Nanobody variants against a bacterial cysteine methyltransferase

The target is a bacterial cysteine methyltransferase, or possibly one domain of it, with this sequence: MTDAALDVDEAVFDAVDRIPPGRVSTYGAIGRLVGVGPRRVARALSRGGGAVAWYRVVRADGTAAEPVRARQMELLATEGVPVRNGRVDLAAVGWSG

The site spans several helices and their adjoining loops, and it mixes acidic, basic and aromatic side chains with exposed backbone.

The binder is a nanobody that starts as: QVQLVESGGGMVQPGGSLRLSCAASGFTFSSNYMSWVRRAPGKGPEWVSDINRRGSNTYYADSVKGRFTISRDNAKNTLYLQMNSLKPEDTALYYCVKLGIPDSENEASWGQGTQVTVSS

A model of the two together, with the target as the first chain:
């Protein structure tokens, strides 16, 4: 792993650390803050494990990535995020930096 | 295997203070996002506080802001919750929670909890 790749992962982690509990961001929104595409954000979060509150990042349509959809939505509900039919209302709780 | 052992609970009068500890083992504590969650009698889980891996970002539920302080000592693998100005509404079983990787078997690990009872 190159130093540049490690720098991107850390930048993604730092951006996700800024999401307040009860708010939700998207892979695209985090990517725009960091200067990378949404798939690179997803890769960083997958590599990060429990390093950051990965469950606060959802797809642009408010749905969770499979296979963790049910568990991610339970974690969000614990923080008071409204979840309806497996979807977060990003207009209500979206966070983009 | 992941182990989280909470301690420091007890019975206190309103206005009192307690410091909860969570001893962590079986994972790299300094690399993990950590939380405190509580369950009051007859209620579901209520998020209390979060701390990032470095301890540089902390967050609190509105009900505890200004009264509770989360901290961590990464050298001692210990998470803390300082609870001041305790109210009867803070009575609950308090859990230390380790955030897991995003899959169905490892999304969170919980300790057994430590009981906090605030009563006159």
């Amino acid at each position: 792993m190159t130093d540049a790749a490690l720098d991107v992962d850390e930048a993604v982690f730092d951006a996700v650390d800024r999401i307040p509990p009860g708010r939700v961001s998207t892979y695209g929104a985090i990517g725009r803050l960091v200067g990378v595409g949404p798939r690179r954000v997803a890769r960083a979060l997958s590599r990060g494990g429990g390093a950051v509150a990965w469950y606060r990042v959802v797809r642009a349509d408010g749905t969770a990535a499979e296979p963790v959809r049910a568990r991610q939505m339970e974690l969000l509900a614990t923080e008071g995020v409204p979840v309806r039919n497996g979807r977060v209302d990003l207009a209500a709780v979206g966070w983009s930096g | 295997q992941v182990q989280l052992v909470e301690s420091g609970g007890g019975m206190v009068q309103p206005g009192g203070s307690l410091r909860l500890s969570c001893a962590a083992s079986g994972f790299t504590f300094s690399s993990n996002y950590m939380s405190w969650v509580r369950r009051a009698p007859g209620k579901g889980p209520e998020w209390v506080s979060d701390i990032n891996r470095r301890g540089s970002n902390t967050y609190y539920a509105d009900s505890v802001k200004g009264r509770f302080t989360i901290s961590r000592d990464n050298a001692k693998n210990t998470l803390y919750l300082q609870m001041n100005s305790l109210k009867p509404e803070d009575t609950a079983l308090y859990y230390c929670v380790k955030l897991g990787i995003p899959d169905s078997e490892n999304e969170a690990s919980w300790g057994q909890g430590t009981q906090v009872t605030v009563s006159s």

Both chains are numbered sequentially, not by an antibody scheme. Every structure and outcome here comes from computation rather than measurement.

In the starting model, the nanobody's first binding loop, CDR1, lies against the target loop from G50 to A53. CDR2 faces the acidic helix bearing target E10, D14 and D17, while CDR3 covers target W54 and Y55. Each round edits the best design so far, called the parent, and is judged against it.

1. The edit L99→M replaces a CDR3 leucine that rests against target G50, A53, W54 and Y55. It is likely a setback, and the parent stays. The variant cannot be placed reliably on the target, so its contacts are unknown. Methionine is also hydrophobic, which suggests that leucine's compact, branched shape matters here.

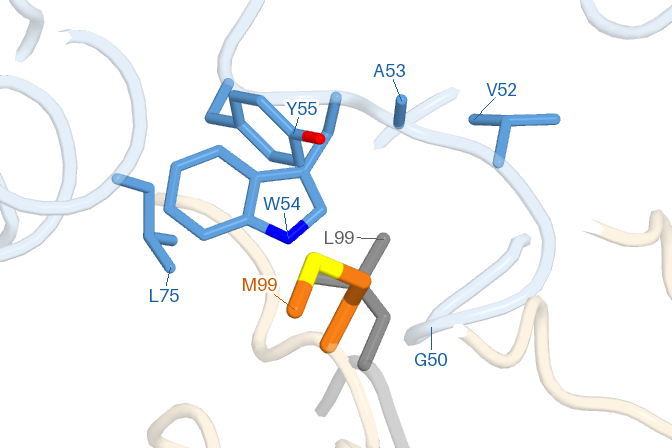
L99→M is shown with the old side chain in gray, the new one in orange, and target residues, including G50, A53, W54 and Y55, in blue. Dashes in these pictures mark polar contacts in a single prediction; the text follows the consensus of the predictions, so the two can differ.

2. E107→A shortens a CDR3 glutamate that lies against target W54. The predicted effect is that binding gets stronger, and the variant becomes the parent. Alanine keeps that contact and also meets target R71. A small nonpolar group may suit the tryptophan better than a carboxylate, which is costly to shield from water.

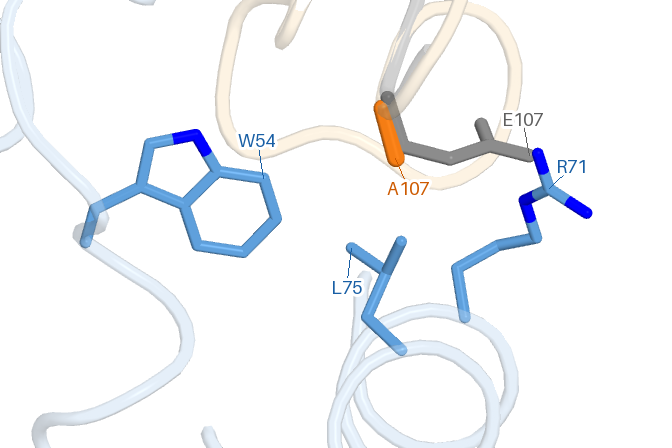
E107→A is shown beside target W54, R71 and L75.

3. N32→Y and N57→R come together. In CDR1, N32 touches target G50 and hydrogen-bonds to its backbone, while N57 in CDR2 only grazes target D17. The variant is predicted to bind far more weakly than the parent and is dropped. No dependable pose emerges. Either larger side chain could crowd the interface, but their effects cannot be separated.

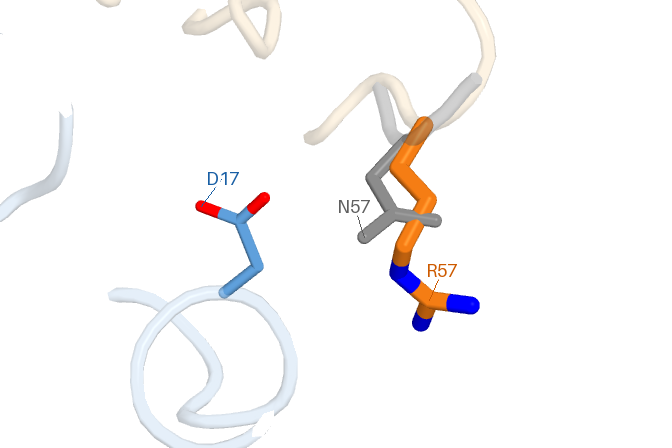
N57→R is shown near target D17, with the variant laid onto the parent's pose.

4. L99→R puts a charge where the CDR3 leucine meets target G50, A53, W54 and Y55. Against the parent, the prediction is much weaker binding, so leucine stays. The model gives no trustworthy pose, though burying a long, charged side chain among these mostly nonpolar residues is plausibly expensive.

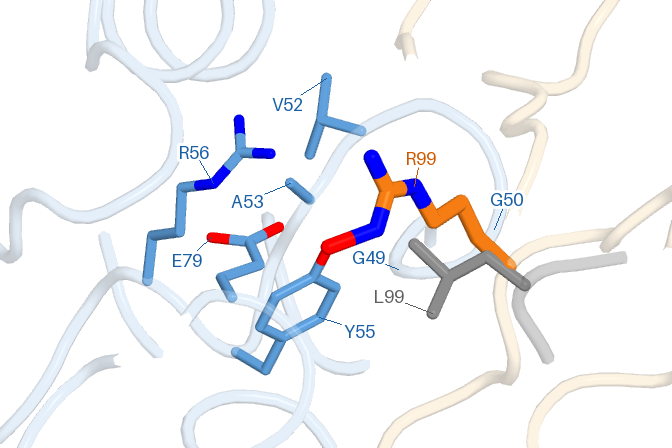
L99→R is shown among target residues including A53, Y55, R56 and E79.

5. S104→F enlarges a CDR3 serine that brushes target V68 and R71. This is likely a setback, and it is not kept. Phenylalanine only skims target P67 and R71. Elsewhere, binder W47 gains a backbone hydrogen bond to target T78, but binder R53 loses its salt bridge to target D14 and binder P102 leaves target G49. The ring seems to disturb the fit without finding a pocket.

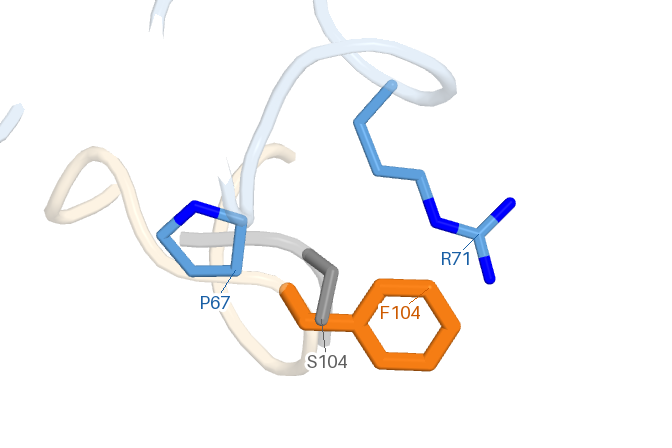
S104→F is shown near target P67 and R71.

6. I101→G removes a CDR3 side chain that leans on target G49. The expected effect is stronger binding, and the edit is carried forward. Glycine makes only glancing contact with target G49, G50 and W54, but binder D103 gains a hydrogen bond to target S46. Binder L99 and A107 lose contact with target A53 and W54, respectively. Glycine's flexibility may let the loop settle more comfortably overall.

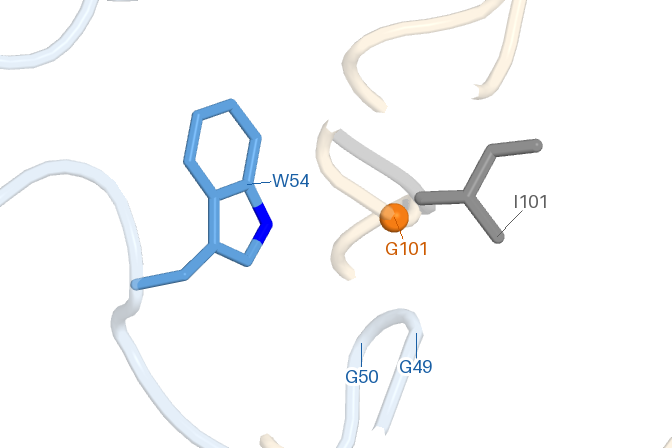
I101→G is shown beside target G49, G50 and W54.

7. Y33→F and Y59→K replace two tyrosines. Y33 in CDR1 bonds backbone to backbone with target G50, rests on V52 and A53, and hydrogen-bonds to R56. Y59 in CDR2 bonds to the backbone of target D17 and covers P20 and P21. The variant is predicted to bind more tightly and becomes the parent. F33 gives up only the R56 bond. K59 keeps the D17 and P21 contacts, though it sits near the like charge of target R56. Framework residues P45 and W47 gain contact with target T78, while binder N32 releases target G50 and binder N52 lies less closely against target D17. The gain may reflect this reseating, and this round alone credits neither edit.

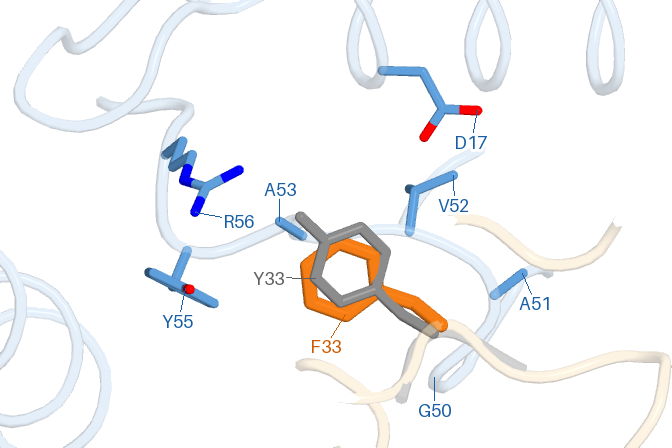
Y33→F is shown with target residues including G50, V52, A53 and R56.

8. R53→Y replaces a CDR2 arginine that now forms a salt bridge with target E10 and touches target A51. Compared with the parent, modelled binding is far weaker, and arginine stays. Tyrosine keeps the A51 contact and adds a backbone hydrogen bond there, but the salt bridge is gone. Positive charge facing the acidic helix appears to be worth more than the added bond.

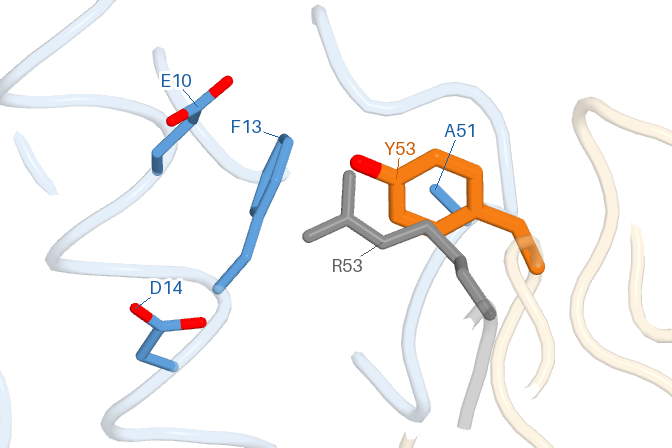
R53→Y is shown with target E10, F13, D14 and A51.

9. G100→L adds a side chain to a CDR3 glycine whose backbone hydrogen-bonds to target W54. It is likely a wash, so the parent stands. Leucine just brushes target G49 and G50, and the W54 bond disappears, as does the salt bridge from binder R54 to target D14. The contacts do not explain why these losses cost so little.

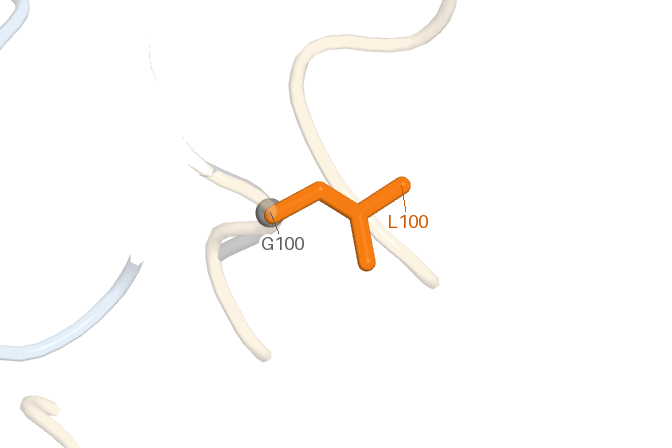
G100→L is shown with no target residue close enough to draw.

10. F33→Y restores the hydroxyl on a CDR1 residue that rests on target V52 and A53 and bonds to the backbone of G50. The predicted effect is that binding gets weaker, so phenylalanine stays. Tyrosine regains its hydrogen bond to target R56, but binder P45, R53 and P102 lose contact with target T78, A51 and L45, respectively. This isolates one edit from round 7 and favors F33 in its own right. Accommodating the hydroxyl may cost more than its bond returns.

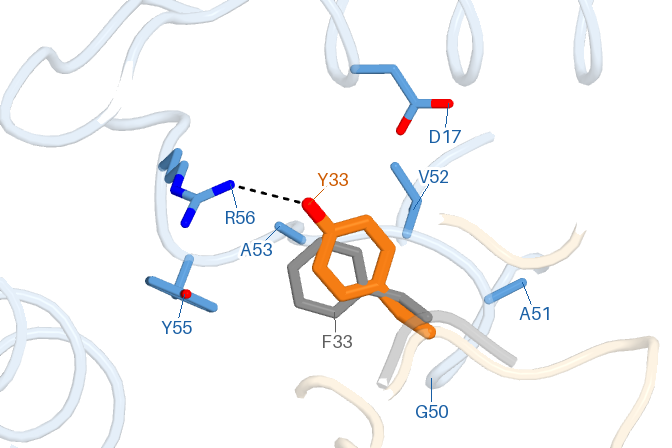
F33→Y is shown with target residues including G50, V52, A53 and R56.

11. P102→L changes a CDR3 proline nestled against target L45, S46, G49 and W54. Variant and parent are expected to bind about equally, and proline is retained. Leucine keeps all these partners except G49, while binder D103 loses its bond to target S46. Either nonpolar side chain seems able to cover this patch.

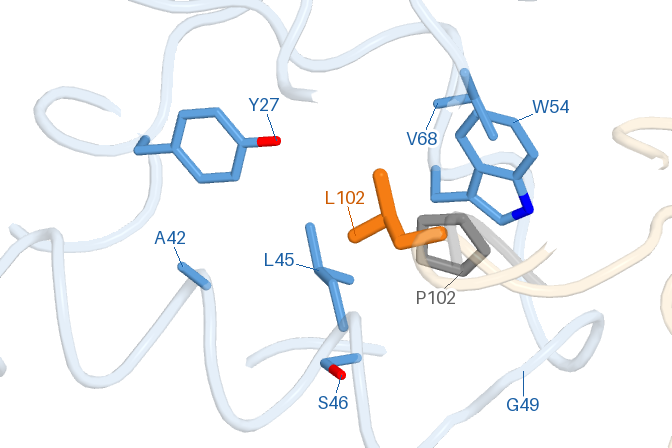
P102→L is shown among target residues including L45, S46, G49 and W54.

12. L99→R is tried on the present parent, where the leucine rests on target Y55. Against this parent, computed binding is far weaker, and the edit is discarded. Arginine touches and hydrogen-bonds to Y55 and forms a salt bridge with target E79. However, binder W47 loses packing against target T78, and binder D103 loses its bond to target S46. The new polar contacts probably cannot repay the cost of fitting a long, charged group into a space suited to leucine.

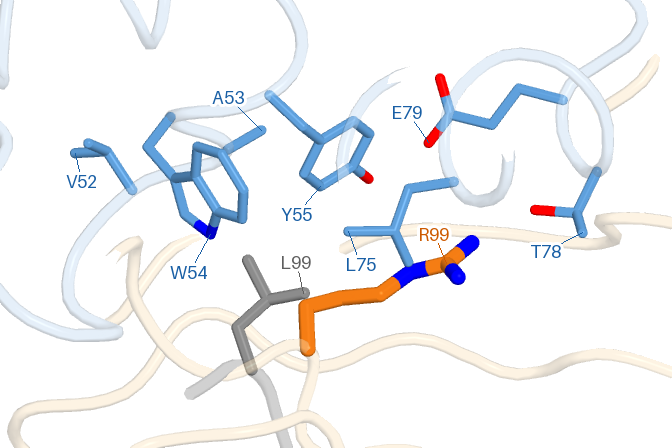
L99→R is shown with target residues including Y55, L75, T78 and E79.

13. R53→N puts a short, neutral amide in place of the CDR2 arginine that reaches target E10 and A51. It is likely a large setback, and the parent stays. Asparagine holds no consistent contact with the target. As with tyrosine, the missing charge is a plausible cause, and polarity alone seems no substitute.

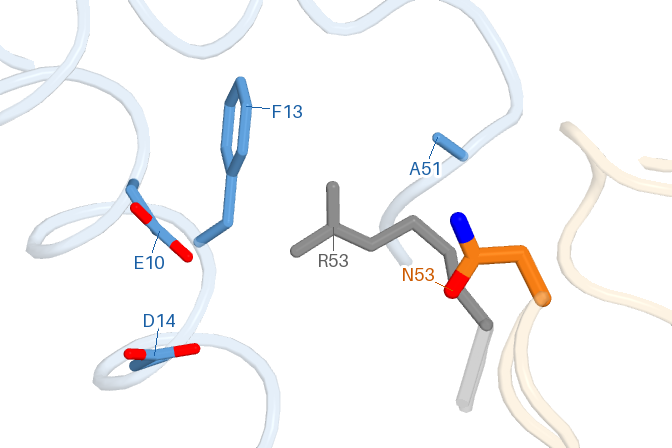
R53→N is shown with target E10, F13, D14 and A51.

14. R53→T is paired with S104→D. The CDR2 arginine contacts target E10 and A51, whereas the CDR3 serine now has no steady partner. The predicted effect is much weaker binding, and neither edit is kept. Threonine touches A51 without a salt bridge, aspartate grazes target R71, and the pose shifts, with binder R54 losing its bridge to target D14. The result fits the other losses of R53, although D104 may contribute.

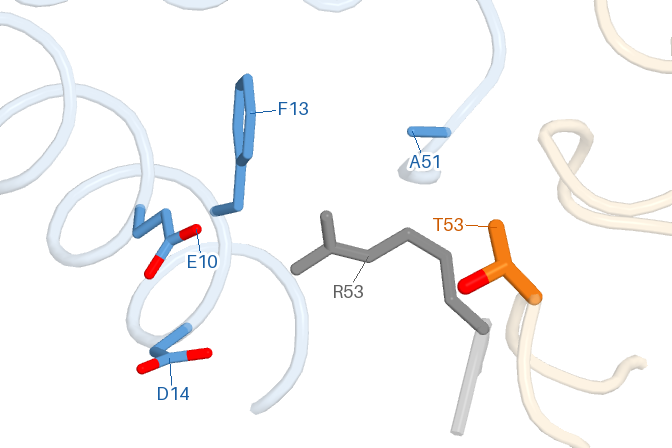
R53→T is shown with target E10, F13, D14 and A51.

15. R54→Y replaces the neighboring CDR2 arginine, which forms a salt bridge with target D14. The variant is predicted to bind about as well as the parent, which stays. Tyrosine loses the bridge and only skims target E10. Position 54 may be more exposed to water than position 53, making its charge pair worth less.

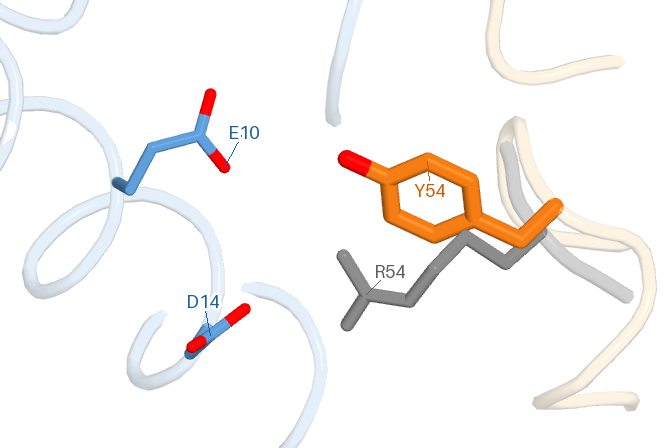
R54→Y is shown near target E10 and D14.

16. S31→M and L99→W enlarge a CDR1 serine that brushes target G50 and A51 and the CDR3 leucine on target Y55. Relative to the parent, expected binding is far weaker, and the pair is dropped. Methionine remains peripheral. Tryptophan reaches target L75 as well as Y55, but binder W47 loses its backbone bond to target T78. The bulky ring may wedge the surfaces apart, which fits the other edits at position 99, though its effect is not isolated.

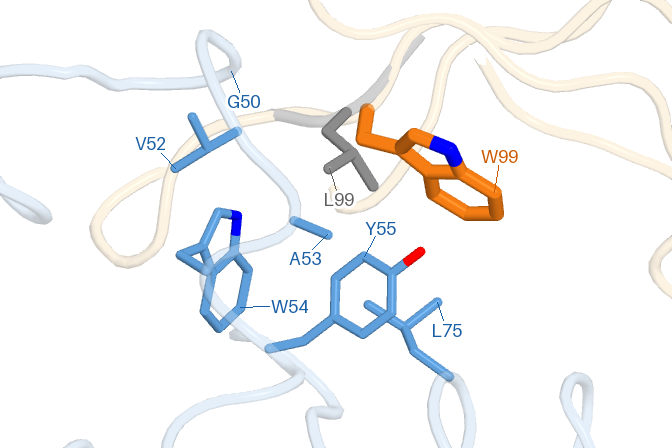
L99→W is shown among target residues including W54, Y55 and L75.

17. G100→M gives a flexible side chain to the CDR3 glycine that bonds to target W54. This is likely a wash, and glycine stays. The backbone hydrogen bond survives, and binder A107 gains contact with target L75. The methionine side chain probably points away from the target.

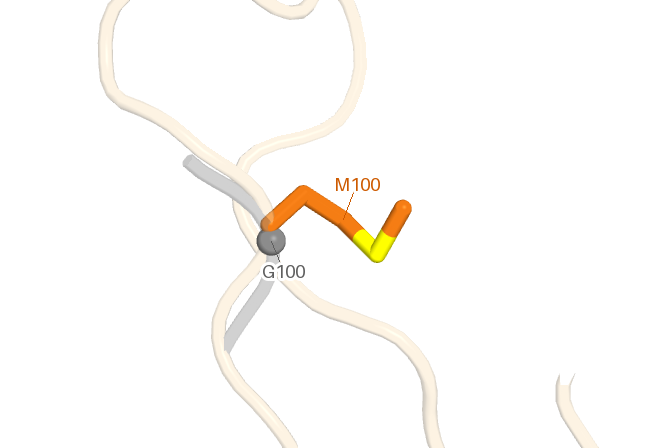
G100→M is shown with no target residue near enough to draw.

18. N52→L and R54→E both alter CDR2, where N52 hydrogen-bonds to target D17 and R54 pairs with target D14. The modelled effect is far weaker binding, so the parent stands. Leucine touches D17 without a hydrogen bond, and glutamate finds no stable partner. Round 15 suggests that losing R54 is tolerable in itself. The harm may therefore come from the lost N52 bond, from placing an acid near an acidic helix, or from both.

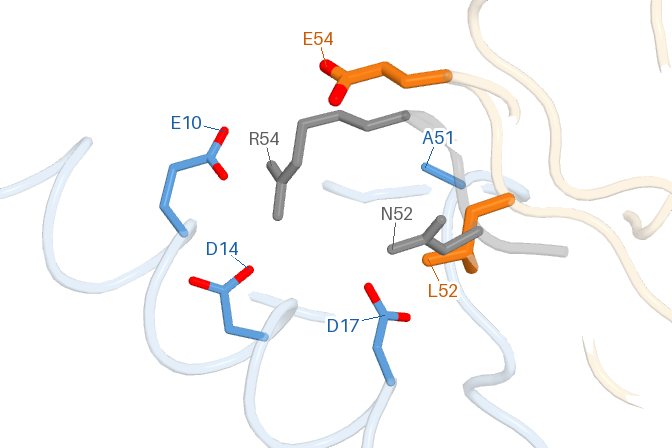
N52→L and R54→E are shown with target E10, D14, D17 and A51.

19. G100→W places the largest side chain at the CDR3 position whose backbone bonds to target W54. Variant and parent are predicted to bind about the same, and the edit is not adopted. The bond persists, although binder P102 leaves target G49. As with leucine and methionine, the side chain appears to find little to grip or collide with.

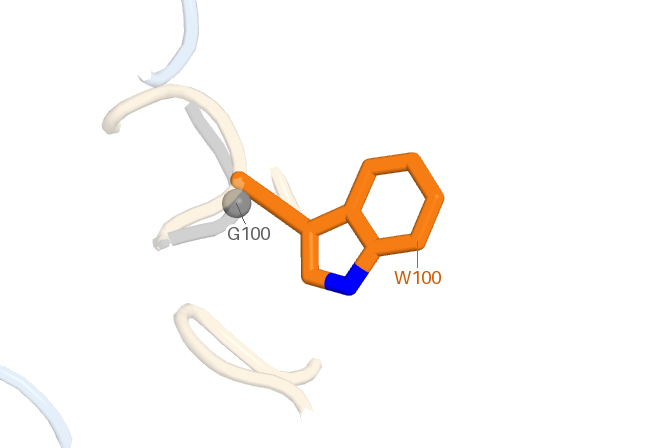
G100→W is shown with no target residue within drawing range.

The best design is the parent established in round 7, carrying Y33→F, Y59→K, I101→G and E107→A. Its interface is modelled with confidence, and it is predicted to bind far better than the start.

Its sequence is: QVQLVESGGGMVQPGGSLRLSCAASGFTFSSNFMSWVRRAPGKGPEWVSDINRRGSNTKYADSVKGRFTISRDNAKNTLYLQMNSLKPEDTALYYCVKLGGPDSENAASWGQGTQVTVSS

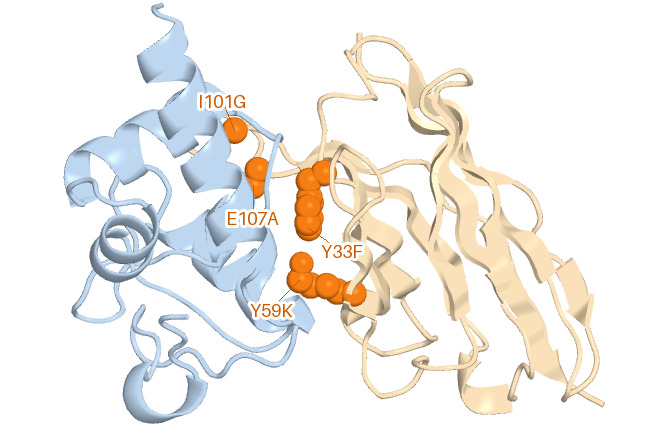
The final complex is shown with the target in pale blue, the binder in pale orange, and the side chains that differ from the start as orange spheres.

Against this target, the predictions most clearly favor arginine at binder position 53, paired with target E10, and leucine at position 99, seated on target Y55. They prefer phenylalanine to tyrosine at position 33, over target V52 and A53, and small residues at CDR3 positions 101 and 107. Around these, binder N52 and K59 hydrogen-bond to target D17, binder D50 pairs with target R56, and framework P45 and W47 meet target T78, although none of these contributions is tested alone. Binder position 102 accepts proline or leucine, position 54 tolerates tyrosine, and position 100 takes large side chains without benefit.

The predictions argue against replacing binder R53, putting a longer, bulkier or charged residue at position 99, or adding phenylalanine at 104. Less certainly, because the edits come in pairs, they disfavor enlarging binder N32 and N57, and combining a nonpolar residue at 52 with an acid at 54. Overall, they favor positive charge toward the acidic helix and compact nonpolar side chains near target W54 and Y55, even over alternatives that offer an extra hydrogen bond or salt bridge.